# Editing an antibody against the inhibitor of vertebrate lysozyme

The target is the inhibitor of vertebrate lysozyme from Gluconacetobacter: MMPFVPGSIRRLPACVLIAALACLTMARAHAAGQPQTADLLLEAPYRQAYVAMQRFPDWIRRGRATSAPSSQVTMDGQTYIVGHLCQPHDCGNNQLDIVFAPGGRAAWGLLHTRTDESHPFLQSWLGAPDEKMQALLLRAYAAGNPESR

The starting antibody Fv, numbered sequentially along each chain: VH: DVQLQESGPSLVKPSQTLSLTCSVTGDSVTSGYWSWIRKFPGNRLEYMGFVSTSGKIVYNPSLKSRISITRDTSKNQYYLDLNSVTTEDTATYYCANADLDYWGQGTLVTVSA VL: DIVLTQSPATLSVTPGNSVSLSCRASQSVIDMLHWYQQKSHESPRLLIKYASTRDSGIPSRFSGSGSGTDFTLSINSVETEDFGMYFCQQELSPPLTFGGGTKLEIK

Co-folded model of the target and the binder:
């Protein structure tokens, strides 16, 4: 069982996603004052991990895109960075959520694409995220797309 | 289409600051990534640095103590300042977007006493 | 810095023949390797992006191949307008770097 505290950072026992069954508690830093996701892609470790995870259109391949401030998540005593990019001028239809491992040594992604609002999204996993990472990426998407619930 | 045009002096004395302007049309200087590149005599190209959409700047480490890149959103221009120049800084200077698919014409700057 | 070594430095060719230009990176750049042409008194022109994708309007006689550290630009049936300088450029790791260039000249 995973106790979640809606919209609050006051309750912080750490927890784990996996078990048959268990719980997860995540402390989520507020994004204000955090570097923009696109600016992380100016730093060699983050850029190299980003490029290695994907082979997509230029806005994805280069990371020169519409960008949200990054946020941090603590999992198992390690700090992960969560980011969001989208296609300039078409952000509603083309979005990428990203998680970087501590120090930028790996990255995972969840890409949402569709032709237009009359079509369902195609979801694509990038970098072979495990179940924990998939759950984190889905929550990052939901946080940026509240109507998706 | 994006167009870029360099302007500035063609001759600079040693120890002075080389200052160049890039005028951008067809895009906003705040919505793109904009760079400076130079070509030395002998055809060697050097990527000097760029400015991101957030205003963050990445310099080539070999130039970091001498280079400054800035923007003026009201004029839709971005600038190169290279301090303490020597004759080794004689080159053709280009502005370009960071994808390097749009380039200015280039402007030759000679550093000579 | 990632060093890109281009060879040969000069390549003399009779128009109509085919050539290959080499670019070797000091460490893997994956496929973040681009090729530029620069003719006298002109700005660089993008030919090939991501090792093998021709830019819009580039003639089909230009092709690129390779990944990791070893890259090749091929020009099938060189034409007189193809003479000039050719540069590779990596975009994986800042600072972005160029190769030293290959001069393609008439034999």
């Amino acid at each position: 069982m995973m106790p979640f505290v809606p919209g609050s950072i006051r309750r912080l026992p750490a927890c784990v996603l996996i078990a048959a069954l268990a719980c997860l508690t995540m402390a989520r830093a507020h994004a204000a004052g955090q570097p923009q996701t696109a600016d992380l892609l100016l730093e060699a470790p983050y850029r190299q991990a980003y490029v290695a995870m994907q082979r997509f259109p230029d806005w994805i391949r280069r990371g020169r895109a519409t960008s949200a401030p990054s946020s941090q998540v603590t999992m198992d005593g390690q700090t992960y960075i969560v980011g969001h990019l989208c296609q300039p001028h078409d952000c509603g239809n083309n979005q990428l959520d990203i998680v970087f491992a501590p120090g930028g040594r790996a990255a995972w992604g969840l890409l949402h694409t569709r032709t237009d609002e009359s079509h369902p999204f195609l979801q694509s996993w990038l970098g072979a995220p495990d179940e924990k990472m998939q759950a984190l990426l889905l929550r990052a998407y939901a946080a940026g797309n509240p109507e998706s619930r | 289409d994006v167009q870029l045009q360099e302007s500035g002096p063609s001759l600079v004395k040693p120890s002075q600051t080389l200052s160049l302007t890039c005028s951008v049309t067809g895009d906003s200087v705040t919505s793109g990534y904009w760079s400076w590149i130079r070509k030395f005599p002998g055809n060697r190209l050097e990527y000097m640095g760029f400015v991101s959409t957030s205003g963050k700047i990445v310099y080539n480490p070999s130039l970091k103590s001498r280079i400054s890149i800035t923007r003026d959103t009201s004029k839709n221009q971005y600038y190169l300042d290279l301090n303490s120049v020597t004759t080794e800084d004689t080159a053709t200077y280009y502005c370009a977007n960071a994808d390097l698919d749009y380039w200015g014409q280039g402007t030759l700057v000679t550093v000579s006493a | 810095d990632i060093v890109l070594t281009q060879s040969p430095a000069t390549l003399s060719v009779t128009p109509g023949n085919s050539v290959s230009l080499s670019c070797r990176a000091s460490q893997s750049v994956i496929d973040m390797l681009h090729w530029y042409q620069q003719k006298s008194h002109e700005s660089p022109r993008l030919l090939i992006k991501y090792a093998s994708t021709r830019d819009s309007g580039i003639p089909s006689r230009f092709s690129g191949s390779g990944s990791g550290t070893d890259f090749t630009l091929s020009i099938n049936s060189v034409e007189t307008e193809d003479f000039g300088m050719y540069f590779c450029q990596q975009e994986l790791s800042p600072p972005l770097t160029f190769g030293g260039g290959t001069k393609l000249e008439i034999k």

Nothing here is measured in a lab; structures and outcomes alike are computed.

## The acidic residues of the CDR3 loops

Is heavy D99P with light E91D affinity-enhancing, affinity-reducing or neutral? Affinity-reducing, by prediction, and the starting design remains the parent. Heavy Asp99 and light Glu91 both form salt bridges with target Arg62 and Arg64, and Glu91 also reaches target Arg47. Proline removes one charge and constrains the backbone, while aspartate shortens the other side chain. The variant has no reliable pose, so either could be responsible.

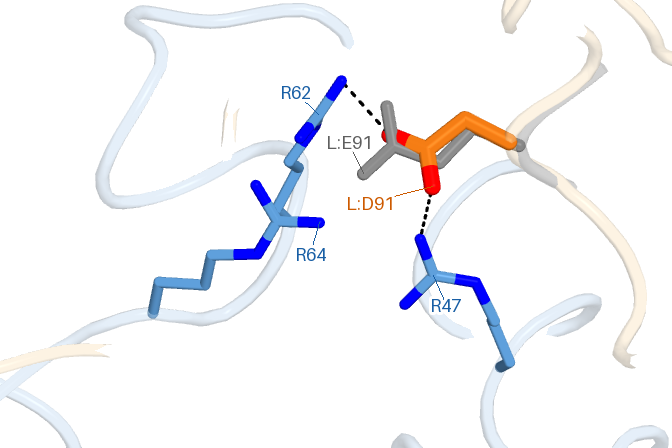
Light E91D beside target Arg47, Arg62 and Arg64, with the old side chain gray, the new one orange and target residues blue. Here and below, any dashes link polar atoms that lie close in one sampled model; some don't hold up in repeat predictions, and the text doesn't count them.

What happens to affinity with heavy S31N and light I30S/S52T/E91D? Predicted affinity rises, and this becomes the parent. Light Asp91 keeps all three arginine partners, which suggests proline caused the earlier trouble. Heavy Asn31 now rests against target His89, which also gains a hydrogen bond from heavy Asp27. Light Ser30 only grazes target Val51, where isoleucine packed, and light Thr52 makes no lasting contact. No single edit can take the credit.

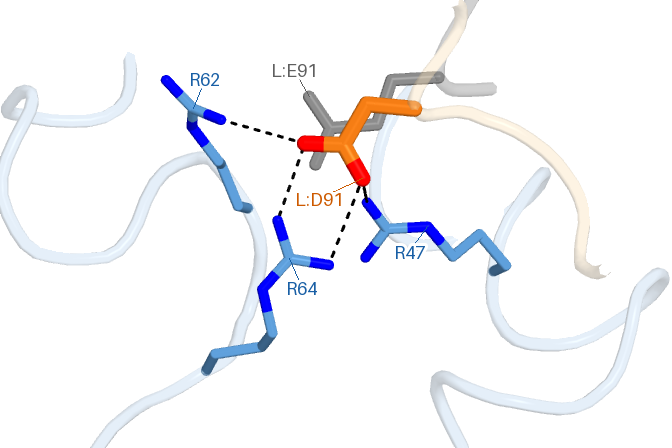
Light E91D with target Arg47, Arg62 and Arg64.

Could light D91N/L92M weaken the interaction? Yes, the predicted weakening is severe, and no dependable pose emerges. Asparagine has the shape of light Asp91 but lacks the charge that pairs with the target's arginines. Methionine replaces light Leu92, which lies against target Gln48 and Val51, with a more flexible chain. The lost charge is the likelier cause.

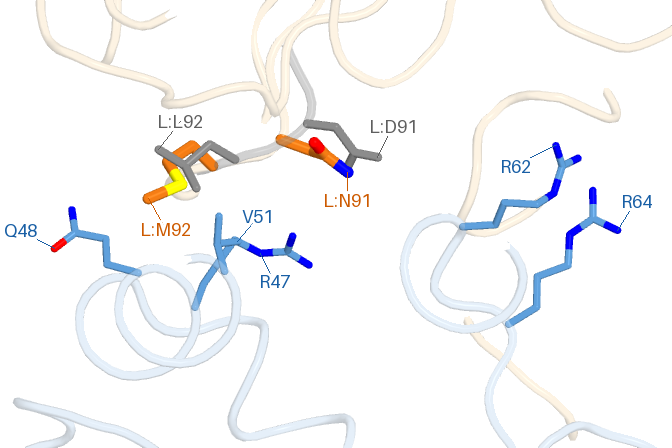
Light D91N/L92M with target Arg47, Gln48, Val51, Arg62 and Arg64.

## The tyrosines and their surroundings

Is there any binding benefit from heavy Y33I with light Y50E? None: the pair is a major predicted liability, with no trustworthy pose. Heavy Tyr33 packs against target Arg64. Light Tyr50 hydrogen-bonds to target Asp58 and Arg62 and also lies against Arg61. Both flat rings disappear, and although glutamate might suit the arginines, it would put a like charge near Asp58.

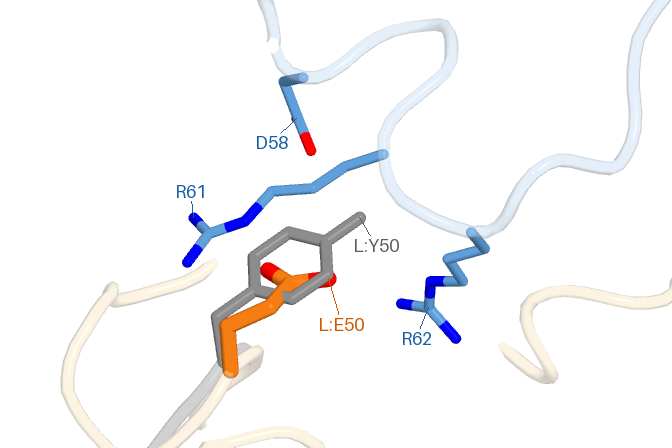
Light Y50E, laid onto the parent's pose, with target Asp58, Arg61 and Arg62.

How should we classify heavy A98L with light S30F? As affinity-reducing in the model. Light Phe30 gains packing on target Val51 and Ala52, but heavy Leu98 gives up alanine's contact with target Arg64 and only brushes Arg62. The heavy Asp27 bond to target His89 also goes, as does the heavy Asp99 backbone bond to Arg62. The added bulk may disturb the fit.

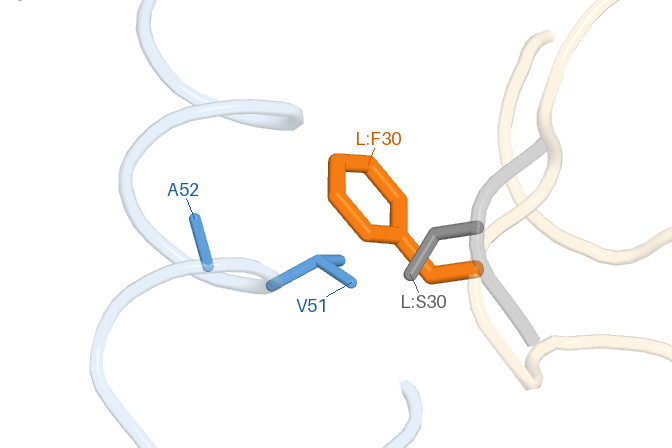
Light S30F with target Val51 and Ala52.

Where does affinity go with heavy Y33W/S54T? It is predicted to fall. Heavy Trp33 still packs on target Arg64 and adds a hydrogen bond to the backbone of target Ala65. However, heavy Thr54 loses serine's hydrogen bond to target Asp39, and heavy Asp101 now sits near the like-charged target Asp58. These costs may outweigh the new bond.

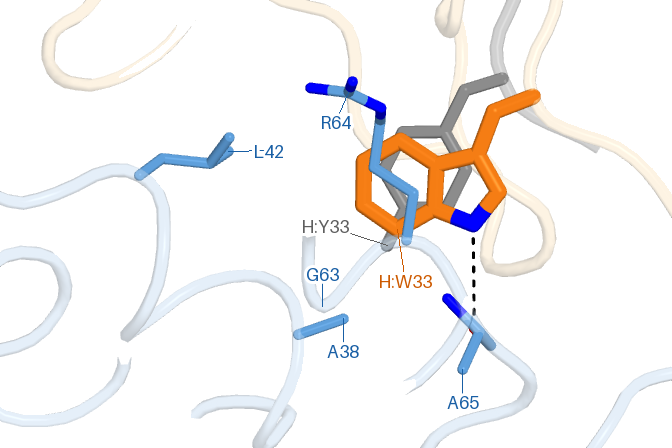
Heavy Y33W with target Ala38, Leu42, Gly63, Arg64 and Ala65.

Might heavy Y33R/K56D loosen the complex? Yes, and by a wide predicted margin. Arginine puts a positive charge where heavy Tyr33 meets target Arg64. Aspartate puts a negative one where heavy Lys56 lies along target Asp39 and Leu42. Repulsion is plausible at both sites, though the pose is too uncertain to show it.

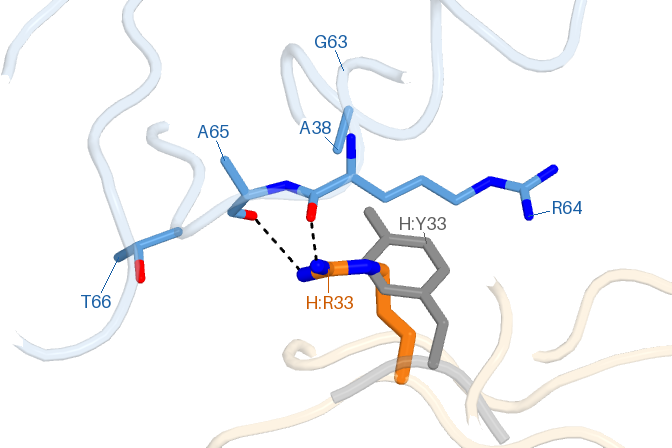
Heavy Y33R with target Ala38, Gly63, Arg64, Ala65 and Thr66.

## The arginine cluster and the loops around it

Does binding gain anything from heavy L100G with light T53S? Yes, there is a predicted benefit, and the variant becomes the parent. Heavy position 100 has no steady target contact before or after, and light Ser53 makes only a glancing new one with target Arg61. The contacts do not explain the gain. Glycine might help neighbouring heavy Asp99 settle, but that is conjecture.

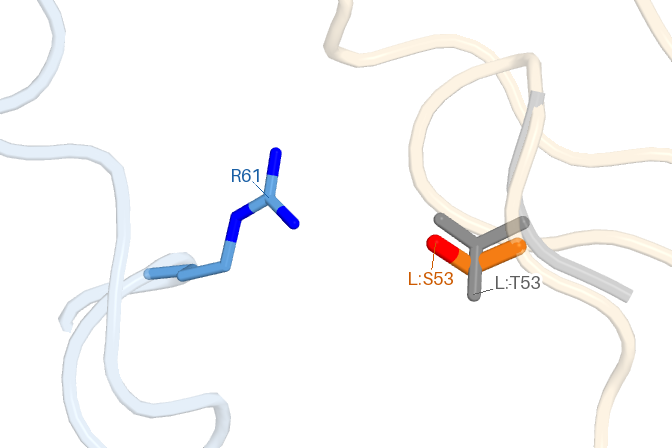
Light T53S with target Arg61.

Does heavy S54W/D99S enhance affinity, reduce it or leave it alone? It sharply reduces predicted affinity, leaving no credible pose. A bulky tryptophan replaces heavy Ser54, the small hydrogen-bond partner of target Asp39. Serine at heavy 99 cannot make aspartate's salt bridges with target Arg62 and Arg64. Two separate polar anchors thus go at once.

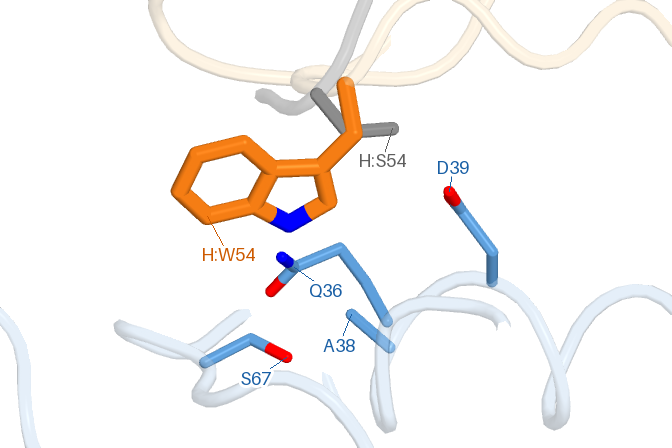
Heavy S54W with target Gln36, Ala38, Asp39 and Ser67.

What becomes of affinity with light D91E/P94F? It drops steeply in the prediction. Light Glu91 keeps the salt bridges, and light Phe94 packs on target Leu42 and Arg47, where proline only skimmed Leu42. Yet light Met32 and His34 lose their packing on target Arg62, and heavy Asp27 loses its bond to target His89. The larger side chains may shift the docking at the expense of contacts elsewhere.

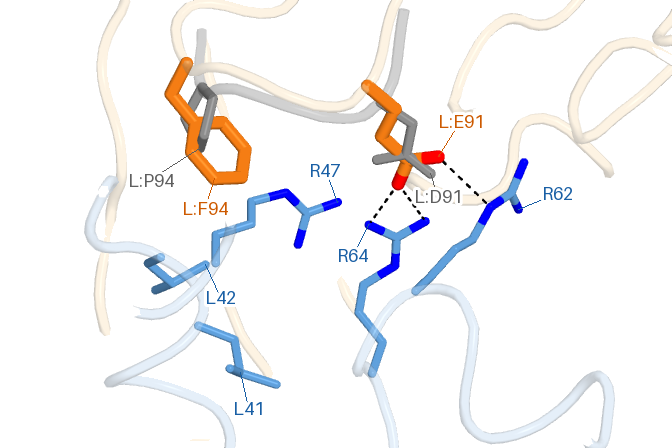
Light D91E/P94F with target Leu41, Leu42, Arg47, Arg62 and Arg64.

Could heavy Y33Q/S54Q/D99L with light M32V weaken binding? Yes, it is expected to weaken it greatly, and the pose is unresolved. The heavy edits remove the ring against target Arg64, the hydroxyl bonded to target Asp39 and the charge facing target Arg62 and Arg64. Valine also shortens light Met32, which packs on target Val51 and Arg62. The blame cannot be divided among them.

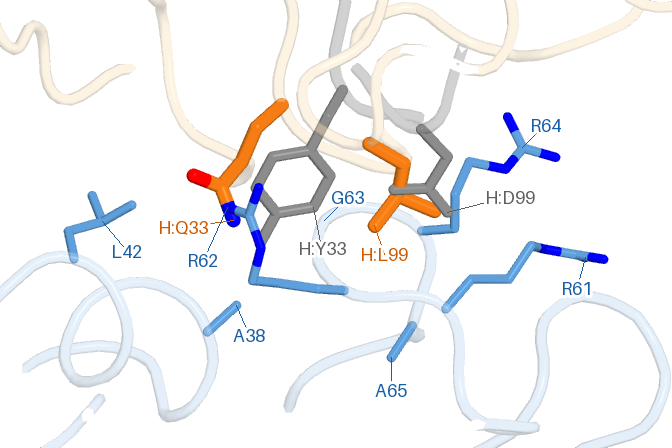
Heavy D99L and Y33Q with target Ala38, Leu42, Arg61, Arg62, Gly63, Arg64 and Ala65.

Is anything gained from heavy G32N/I57T? Yes, the predicted benefit is large, and this is the new parent. Neither position holds a steady target contact, before or after. Elsewhere, light Ser30 gains a hydrogen bond to target Arg55, and light Pro94 now packs on target Arg47. The edits adjoin the contact residues heavy Tyr33, Lys56 and Val58, so they may act indirectly through loop shape.

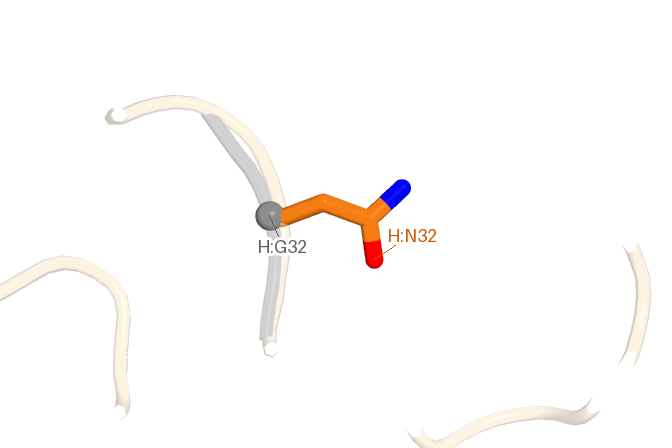
Heavy G32N, with no target residue near enough to be drawn.

Which category fits heavy D99E with light D31V/D91N/S93A? Strongly affinity-reducing, as modelled, with no settled pose. Light Asp31 pairs with target Arg55 and Arg61, and light Asp91 with target Arg47, Arg62 and Arg64. Losing both charges probably matters most. Heavy Glu99 stays acidic but is longer, and light Ala93 replaces a serine that hardly meets Arg47.

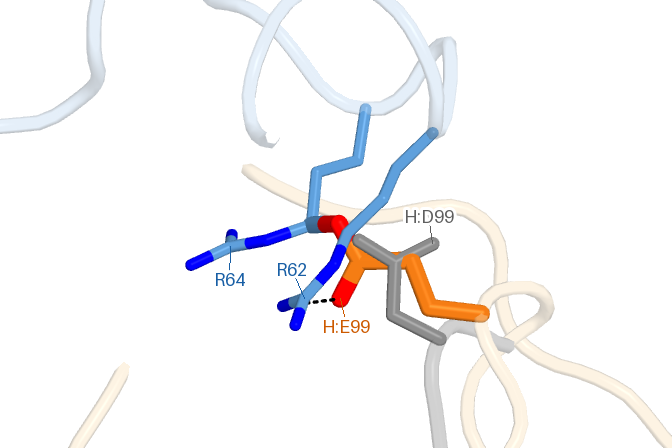
Heavy D99E with target Arg62 and Arg64.

How does affinity respond to heavy Y33F/D99G? The prediction is a large fall, again without a reliable pose. Phenylalanine keeps the ring that heavy Tyr33 sets against target Arg64, shedding only its hydroxyl. Glycine removes the whole side chain of heavy Asp99, and with it the salt bridges to target Arg62 and Arg64, which looks the costlier change.

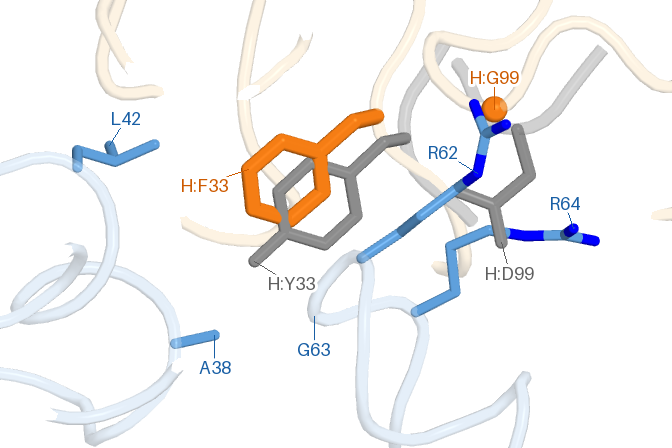
Heavy Y33F/D99G with target Ala38, Leu42, Arg62, Gly63 and Arg64.

## The contacts near target Val51 and Leu42

Might heavy A98F with light S30I weaken the interaction? Yes, markedly so in the model. Light Ile30 trades serine's hydrogen bond to target Arg55 for packing on target Val51 and Ala52. Heavy Phe98 still touches target Arg64, but light Asp91 loses its salt bridge there, and light Tyr50 loses its hydrogen bond to target Arg62. The phenyl ring may be crowding the arginine cluster.

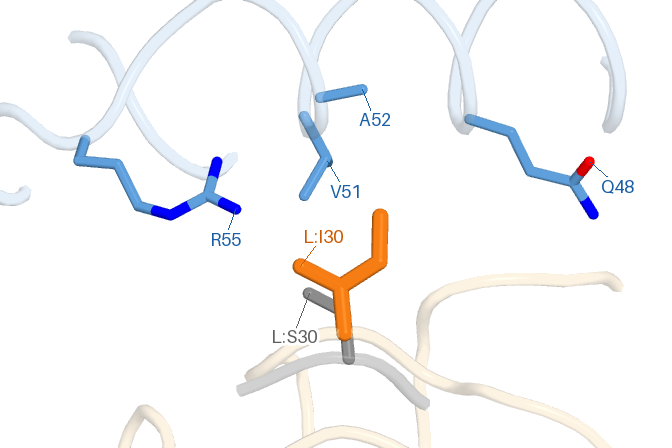
Light S30I with target Gln48, Val51, Ala52 and Arg55.

Does heavy Y33F/S54G/V58P/A98V offer any benefit? No, it carries a substantial predicted cost. Heavy Phe33 and Val98 both keep their contact with target Arg64. But heavy Gly54 gives up the bond to target Asp39, and heavy Pro58 and Lys56 come away from target Leu42. Light Ser30 and His34 also lose hydrogen bonds. A loosened heavy CDR2 is a reasonable explanation.

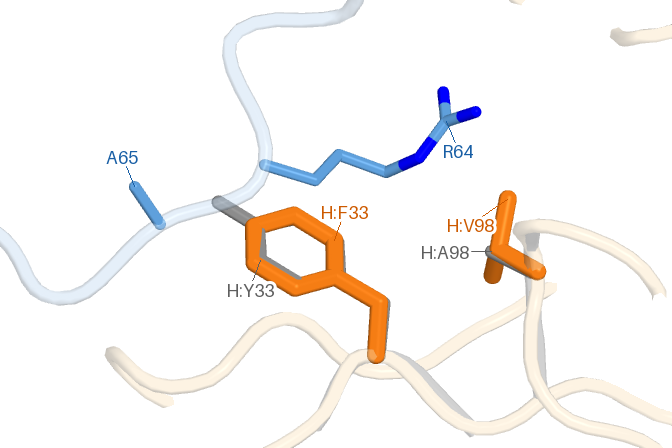
Heavy Y33F/A98V with target Arg64 and Ala65, the parent laid onto the new pose.

Is light L92G/P94H enhancing, reducing or neutral for affinity? It greatly reduces computed affinity. Light His94 keeps proline's packing on target Leu42 and Arg47 and adds a hydrogen bond to the backbone of target Leu41. Light Gly92, though, loses leucine's backbone bond to Arg47 and nearly all contact with target Val51. Both edits also free the backbone near light Asp91, which may unsettle the loop.

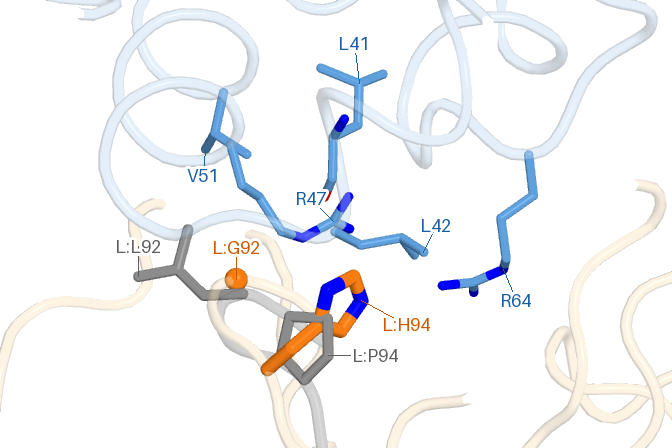
Light L92G/P94H with target Leu41, Leu42, Arg47, Val51 and Arg64.

## What this target wants from a binder

The best design carries heavy S31N/G32N/I57T/L100G and light I30S/S52T/T53S/E91D. Its interface is confidently modelled, and its predicted binding is far better than at the start.

Its sequence is: VH: DVQLQESGPSLVKPSQTLSLTCSVTGDSVTNNYWSWIRKFPGNRLEYMGFVSTSGKTVYNPSLKSRISITRDTSKNQYYLDLNSVTTEDTATYYCANADGDYWGQGTLVTVSA VL: DIVLTQSPATLSVTPGNSVSLSCRASQSVSDMLHWYQQKSHESPRLLIKYATSRDSGIPSRFSGSGSGTDFTLSINSVETEDFGMYFCQQDLSPPLTFGGGTKLEIK

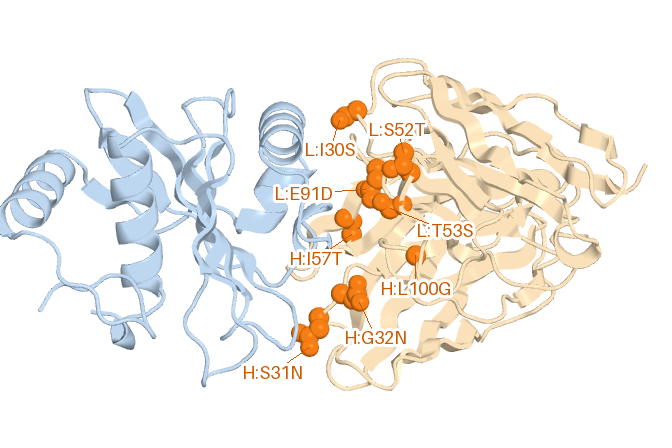
The final complex, with the target pale blue, the binder pale orange and the side chains that differ from the start as orange spheres.

The predictions favor acidic side chains facing the target's arginines: heavy Asp99 for Arg62 and Arg64, light Asp91 for those two and Arg47, and light Asp31 for Arg55 and Arg61. Around them they favor tyrosines at heavy 33 and light 50, a small alanine at heavy 98, and leucine and proline at light 92 and 94.

Target Asp39 is met by the small hydroxyl side chains of heavy Ser52 and Ser54, and target Leu42 by the nonpolar surfaces of heavy Phe50, Lys56 and Val58. Light Ser30 bonds to target Arg55, and light Lys49 pairs with target Asp58.

The predictions discourage removing the acids, placing like charges together, and adding bulk at heavy 98 or light 30 and 94. The gains come with mostly small or polar replacements, often beside the contact residues. Because every step combines edits, each of these preferences is an inference.